# Replacements in a nanobody against a CdiI immunity protein

The target was a bacterial protein containing a CdiI immunity domain, and the binder was a nanobody. Numbering runs sequentially along each chain, without an antibody scheme.

Target sequence: MRVGKHTIFMIKFITDFINGEIERYFFDLDYSAYVIEHFPHMEYENSELADKFAHTVDRAYELGTSPGLSDEEFRMEIANAFNEWLGEKRPNLI

Starting nanobody: QLQLVESGGGLVQAGGSMRLSCAASRNVFILSMGWHRQAPGKQRELVAKIQVGGIDYADSVKGRFTISRDNTKNTVYLQMNSLKVEDTAVYYCAAFVVEDMETYWGQGTQVTVSS

The site on the target comprised a largely hydrophobic helical face (including Ile8, Ile11, Thr15, Ile18, Phe82 and Leu86), the N-terminal Met1 to Val3, and a charged loop from Gly87 to Asn92. All structures and outcomes here were computed rather than measured.

## Glutamine 51 to phenylalanine, phenylalanine 96 to isoleucine

After these replacements, predicted affinity was higher than for the starting nanobody. In CDR2, Gln51 had only grazed target Arg90, while Phe51 also brushed Asn83 and Glu88. In CDR3, Phe96 had rested against target Lys89, Arg90 and Pro91, whereas the smaller Ile96 just reached Glu88.

The pose shifted: binder Glu99 gained a backbone hydrogen bond with target Val3, and binder Phe29 left target Ile8. The new side chains made such light contact that the shift may explain the gain. Both were carried forward in the working design.

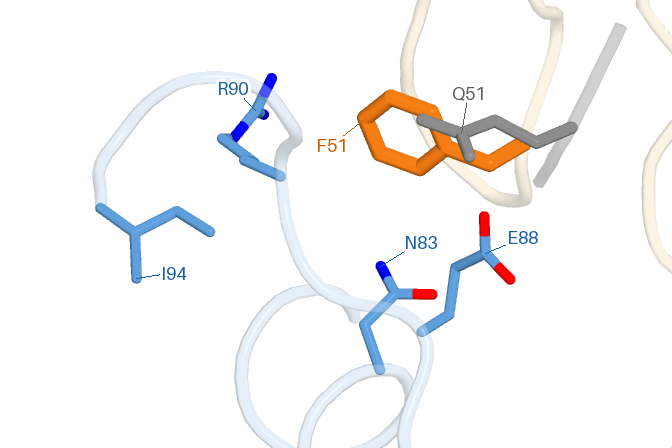
Glutamine 51 to phenylalanine, with the old side chain gray, the new one orange, and target Asn83, Glu88 and Arg90 blue. These views use one predicted model apiece and draw its polar contacts as dashes; the text counts only contacts that most of the models share.

## Phenylalanine 29 to valine, valine 52 to leucine

When introduced into the working design, this pair severely impaired predicted binding. Phe29 in CDR1 had lain against target Ile11 and Lys12, and Val52 in CDR2 against target Thr15, Ile18 and Phe82. The mutant could not be placed reliably. Shrinking one hydrophobic anchor while enlarging another may have spoiled the fit to the helices.

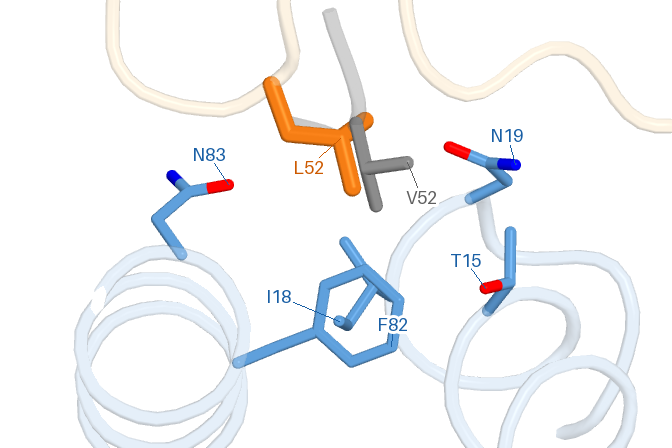
Valine 52 to leucine beside target Thr15, Ile18 and Phe82.

## Serine 32 to arginine, isoleucine 96 to leucine

This mutant was expected to bind much more weakly than the working design. Ser32 in CDR1 and Ile96 had both skimmed target Glu88. In a shifted pose, Arg32 leaned on target Ile94 and hydrogen-bonded to its backbone, while Leu96 brushed it. Binder Phe29 traded target Ile11 for Thr15, and the bond to target Val3 disappeared. The long arginine may have displaced the nanobody.

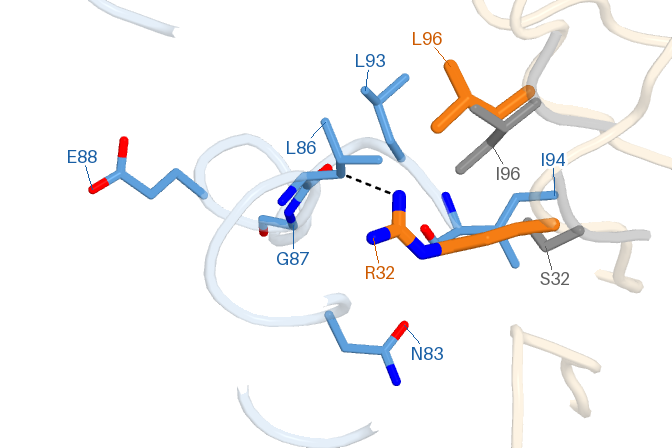
Serine 32 to arginine and isoleucine 96 to leucine near target Glu88 and Ile94.

## Glycine 53 to isoleucine, glutamate 99 to valine

These replacements seemed to hurt modelled binding badly. Gly53 in CDR2 had grazed target Ile18 and Asn19, and Glu99 in CDR3 had paired backbones with target Val3. No dependable pose emerged. A branched side chain may not fit where glycine approached the helix, although Val99 could also have contributed.

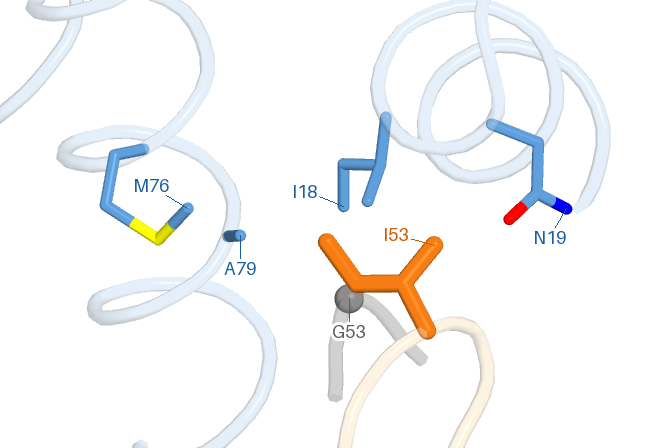
Glycine 53 to isoleucine beside target Ile18 and Asn19.

## Aspartate 56 to tryptophan, valine 98 to isoleucine

In the calculations, this pair appeared to compromise binding greatly. Trp56 in CDR2 sat against target Pro91 as aspartate had, and Ile98 in CDR3 kept valine's contacts with target Ile8 and Ile11. Binder Asp100 gained a backbone bond with target Met1, while binder Phe29 lost target Ile11. These modest differences did not readily explain so large a drop.

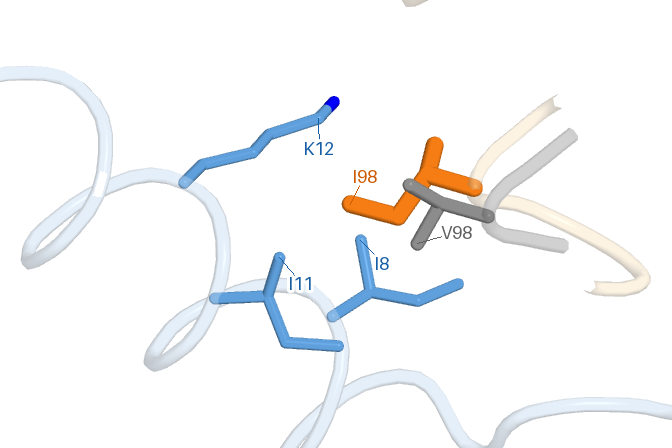
Valine 98 to isoleucine beside target Ile8, Ile11 and Lys12.

## Phenylalanine 51 to isoleucine, aspartate 56 to asparagine

After these replacements, predicted affinity was about the same, and neither was kept. Ile51 exchanged phenylalanine's glancing contacts for packing against target Glu88 and Pro91. Asn56 stayed on Pro91 and added hydrogen bonds to the target backbone at Lys89 and Asn92, while binder Ile55 paired with target Asn92 and Leu93. Losses elsewhere may have offset this: the bond to target Val3 broke, and binder Phe29 moved from target Ile11 to Thr15.

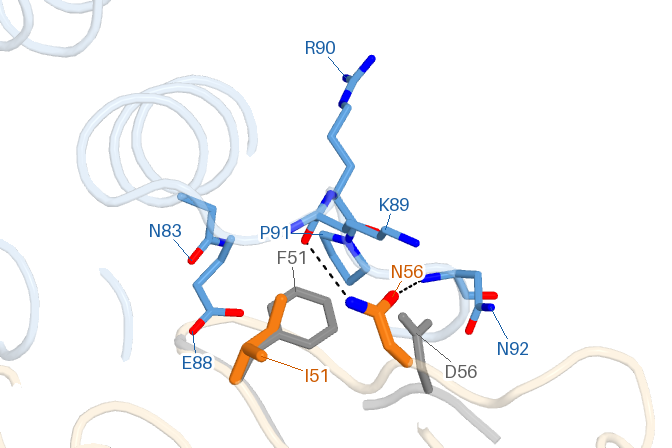
Phenylalanine 51 to isoleucine and aspartate 56 to asparagine along target Glu88 to Asn92.

## Phenylalanine 51 to tyrosine, glutamate 102 to serine

When introduced together, these had essentially no effect on predicted binding and were set aside. Tyr51 settled against target Asn83 and Arg90, which phenylalanine had only brushed. In CDR3, Ser102 gave up glutamate's faint contact with target Met1. Both the added ring hydroxyl and the lost peripheral charge seemed tolerated.

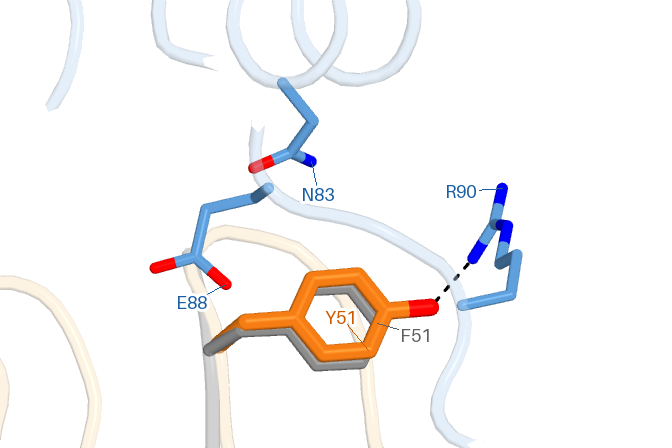
Phenylalanine 51 to tyrosine among target Asn83, Glu88 and Arg90.

## Lysine 49 to histidine, glutamate 99 to tryptophan

This mutant was expected to bind on par with the working design, which stayed unchanged. In CDR2, Lys49's salt bridge to target Glu88 became a hydrogen bond and packing from His49. Binder Ser32 also bonded to Glu88, perhaps compensating. Trp99 lay against target Arg2 and kept the bond with Val3, which involved only backbone atoms.

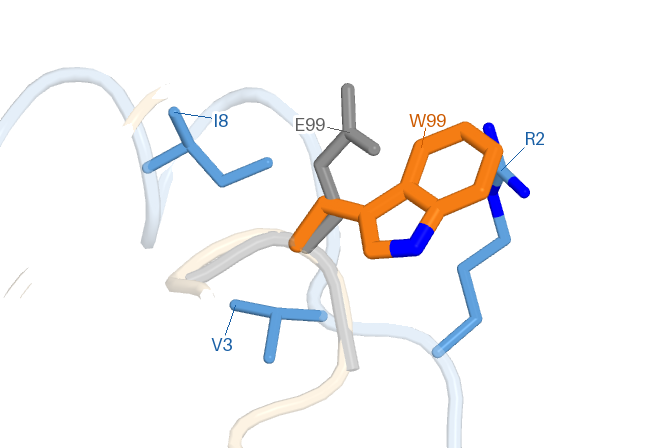
Glutamate 99 to tryptophan near target Arg2, Val3 and Ile8.

## Aspartate 56 to leucine, aspartate 100 to isoleucine

These replacements seemed to hurt predicted binding. Leu56 remained on target Pro91. In CDR3, Ile100 formed a backbone bond with target Met1, where aspartate had only grazed Met1 and Val3. The contacts did not account for the decline, though removing a negative charge near the target loop's basic residues may have mattered.

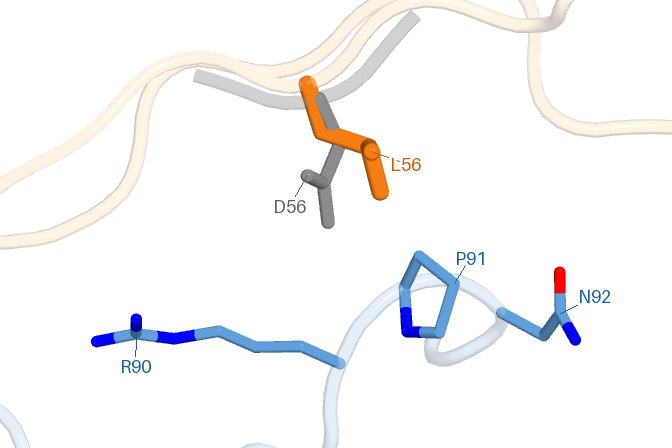
Aspartate 56 to leucine beside target Arg90, Pro91 and Asn92.

## Glutamate 99 to arginine, aspartate 100 to glutamate

As modelled, this pair appeared to compromise binding severely. Binder Glu99 had bonded to target Val3, with Asp100 lightly touching the same terminal segment, but the mutant yielded no trustworthy pose. Since tryptophan had been tolerated at 99, repulsion from target Arg2 seemed likelier than bulk, though Glu100 could not be excluded.

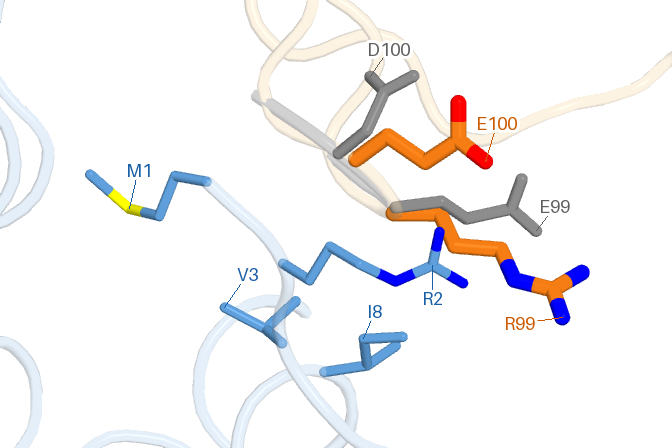
Glutamate 99 to arginine and aspartate 100 to glutamate near target Met1, Arg2 and Val3.

## Phenylalanine 29 to aspartate, valine 52 to serine

After these replacements, predicted affinity was far lower, and the nanobody's placement was uncertain. Small polar side chains replaced the hydrophobic ones covering target Ile11, Ile18 and Phe82, probably leaving too little nonpolar surface to hold the helices.

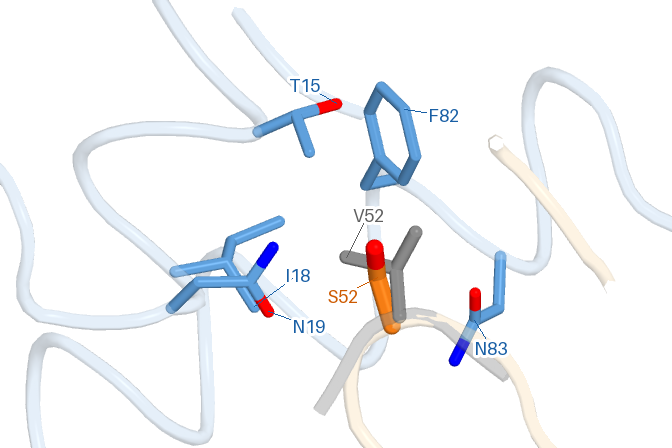
Valine 52 to serine beside target Thr15, Ile18 and Phe82.

## Phenylalanine 29 to aspartate, aspartate 56 to isoleucine

When introduced into the working design, this pair greatly impaired computed binding. Asp29 formed a salt bridge with target Lys12 but lost the ring's contact with Ile11. Ile56 stayed on target Pro91, and the bond to target Val3 vanished. The new ion pair apparently could not repay the loss of the aromatic ring, of binder Asp56, or of both.

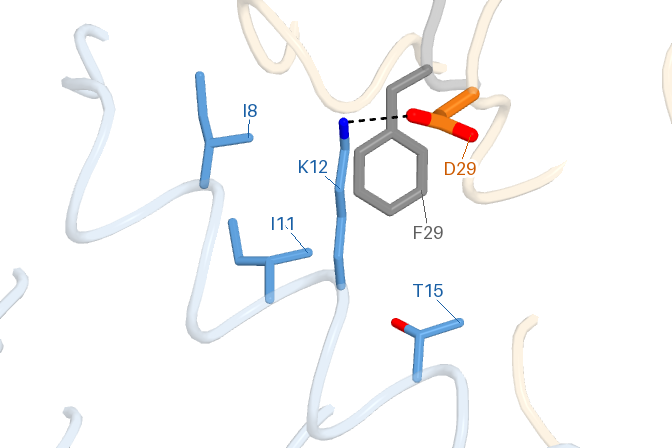
Phenylalanine 29 to aspartate beside target Ile11, Lys12 and Thr15.

## Lysine 49 to tyrosine, isoleucine 96 to histidine

This mutant was predicted to bind about as well as the working design and was not adopted. Tyr49 replaced lysine's salt bridge to target Glu88 with a hydrogen bond and leaned on Arg90. His96 packed against and hydrogen-bonded to Glu88, which isoleucine had scarcely reached, and binder Ser32 bonded there too. Neutral donors may have just balanced the lost charge pairing.

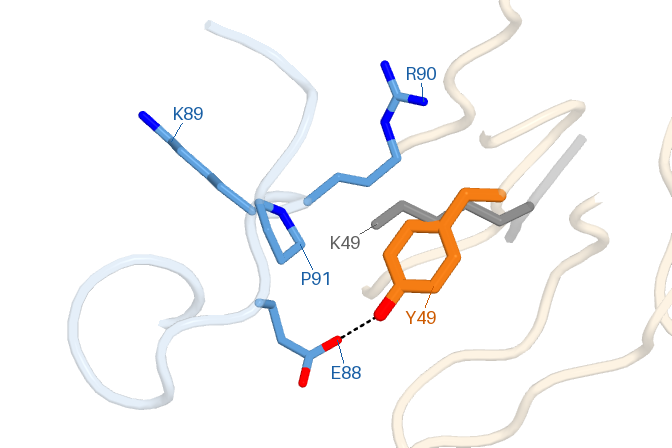
Lysine 49 to tyrosine near target Glu88 and Arg90.

## Valine 28 to threonine, isoleucine 96 to arginine

These replacements seemed to help predicted binding greatly. Position 28 in CDR1 made no lasting target contact as either residue. Arg96 turned isoleucine's marginal touch into a salt bridge with target Glu88 and a hydrogen bond to the Leu86 backbone. Binder Ser32 also bonded to Glu88, while binder Phe29 and Asp56 gained packing against target Thr15 and Arg90, respectively.

Arginine's long, positive side chain can engage a carboxylate and a backbone carbonyl together, making it the likelier contributor, although it was not tested alone. Both replacements entered the working design.

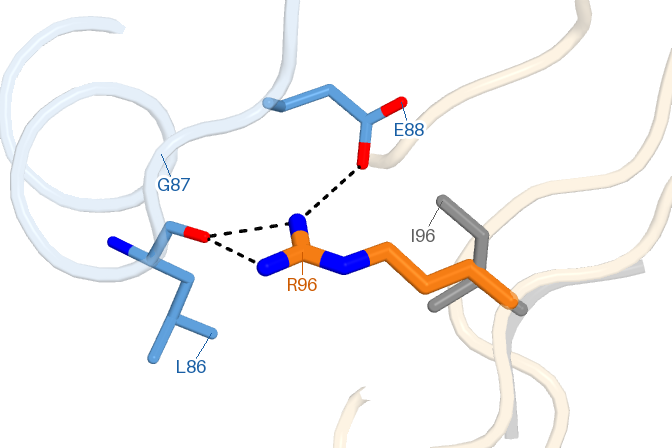
Isoleucine 96 to arginine beside target Leu86, Gly87 and Glu88.

## Valine 98 to isoleucine, aspartate 100 to proline

In the calculations, this pair appeared neutral against the updated working design and was not kept. Ile98 retained target Ile8 but lost Ile11, and Pro100 brushed target Met1 but no longer Val3. Binder Glu99 exchanged its Val3 bond for packing on Ile8, while binder Met101 gained packing and a backbone bond with Met1, apparently an even trade. Tolerance of Ile98 here hinted that Trp56 had caused the earlier drop, though the backgrounds differed.

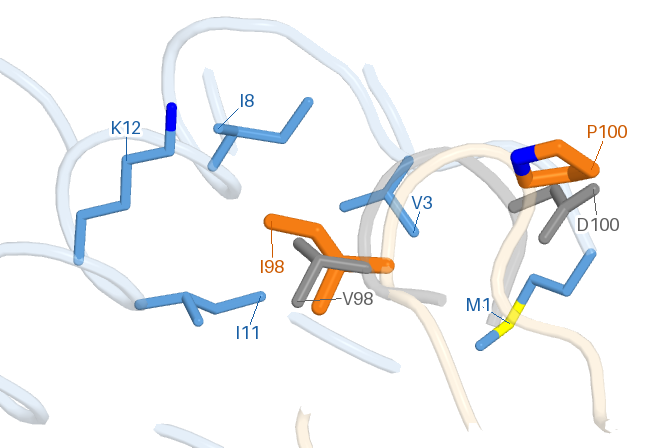
Valine 98 to isoleucine and aspartate 100 to proline near target Met1, Val3, Ile8 and Ile11.

## Leucine 31 to tyrosine, serine 32 to arginine

After these CDR1 replacements, predicted affinity was far lower. Leu31 had nestled against target Phe82 and Leu86, and Ser32 had hydrogen-bonded to target Glu88. No reliable complex was obtained, so crowding by the two larger side chains remained an inference.

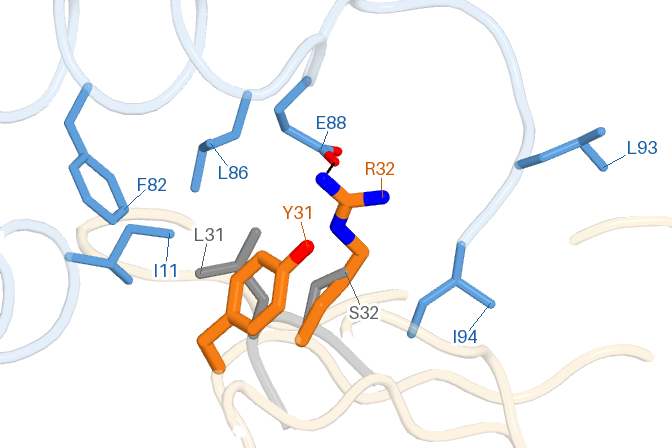
Leucine 31 to tyrosine and serine 32 to arginine near target Phe82, Leu86 and Glu88.

## The resulting design and what the predictions favored

The best design carried valine 28 to threonine, glutamine 51 to phenylalanine and phenylalanine 96 to arginine, reached through isoleucine. Its interface was confidently modelled, and its predicted binding was far better than at the start.

Final nanobody: QLQLVESGGGLVQAGGSMRLSCAASRNTFILSMGWHRQAPGKQRELVAKIFVGGIDYADSVKGRFTISRDNTKNTVYLQMNSLKVEDTAVYYCAARVVEDMETYWGQGTQVTVSS

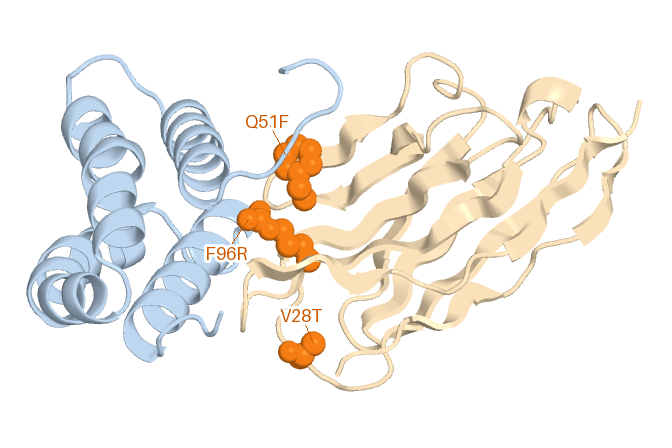
The final complex, with the target pale blue, the binder pale orange and side chains differing from the start as orange spheres.

On the target's helices, the predictions favored hydrophobic binder residues: Phe29 on Ile11, Lys12 and Thr15, Leu31 on Phe82 and Leu86, Val52 on Thr15, Ile18 and Phe82, and Val98 on Ile8 and Ile11. At the target's loop they favored complementary charges, with binder Lys49 and Arg96 gripping Glu88, a small Ser32 donating to it, and binder Asp56 pairing with target Arg90. Binder position 51 accepted phenylalanine, tyrosine or isoleucine, and CDR3 could pair backbones with the target's N-terminus in more than one way.

The predictions disfavored mutants that removed the ring at binder position 29, replaced Val52, enlarged 31, 32 or 53, made 56 hydrophobic, or placed arginine at 99. Because all replacements came in pairs, each of these single-position cautions remained an inference.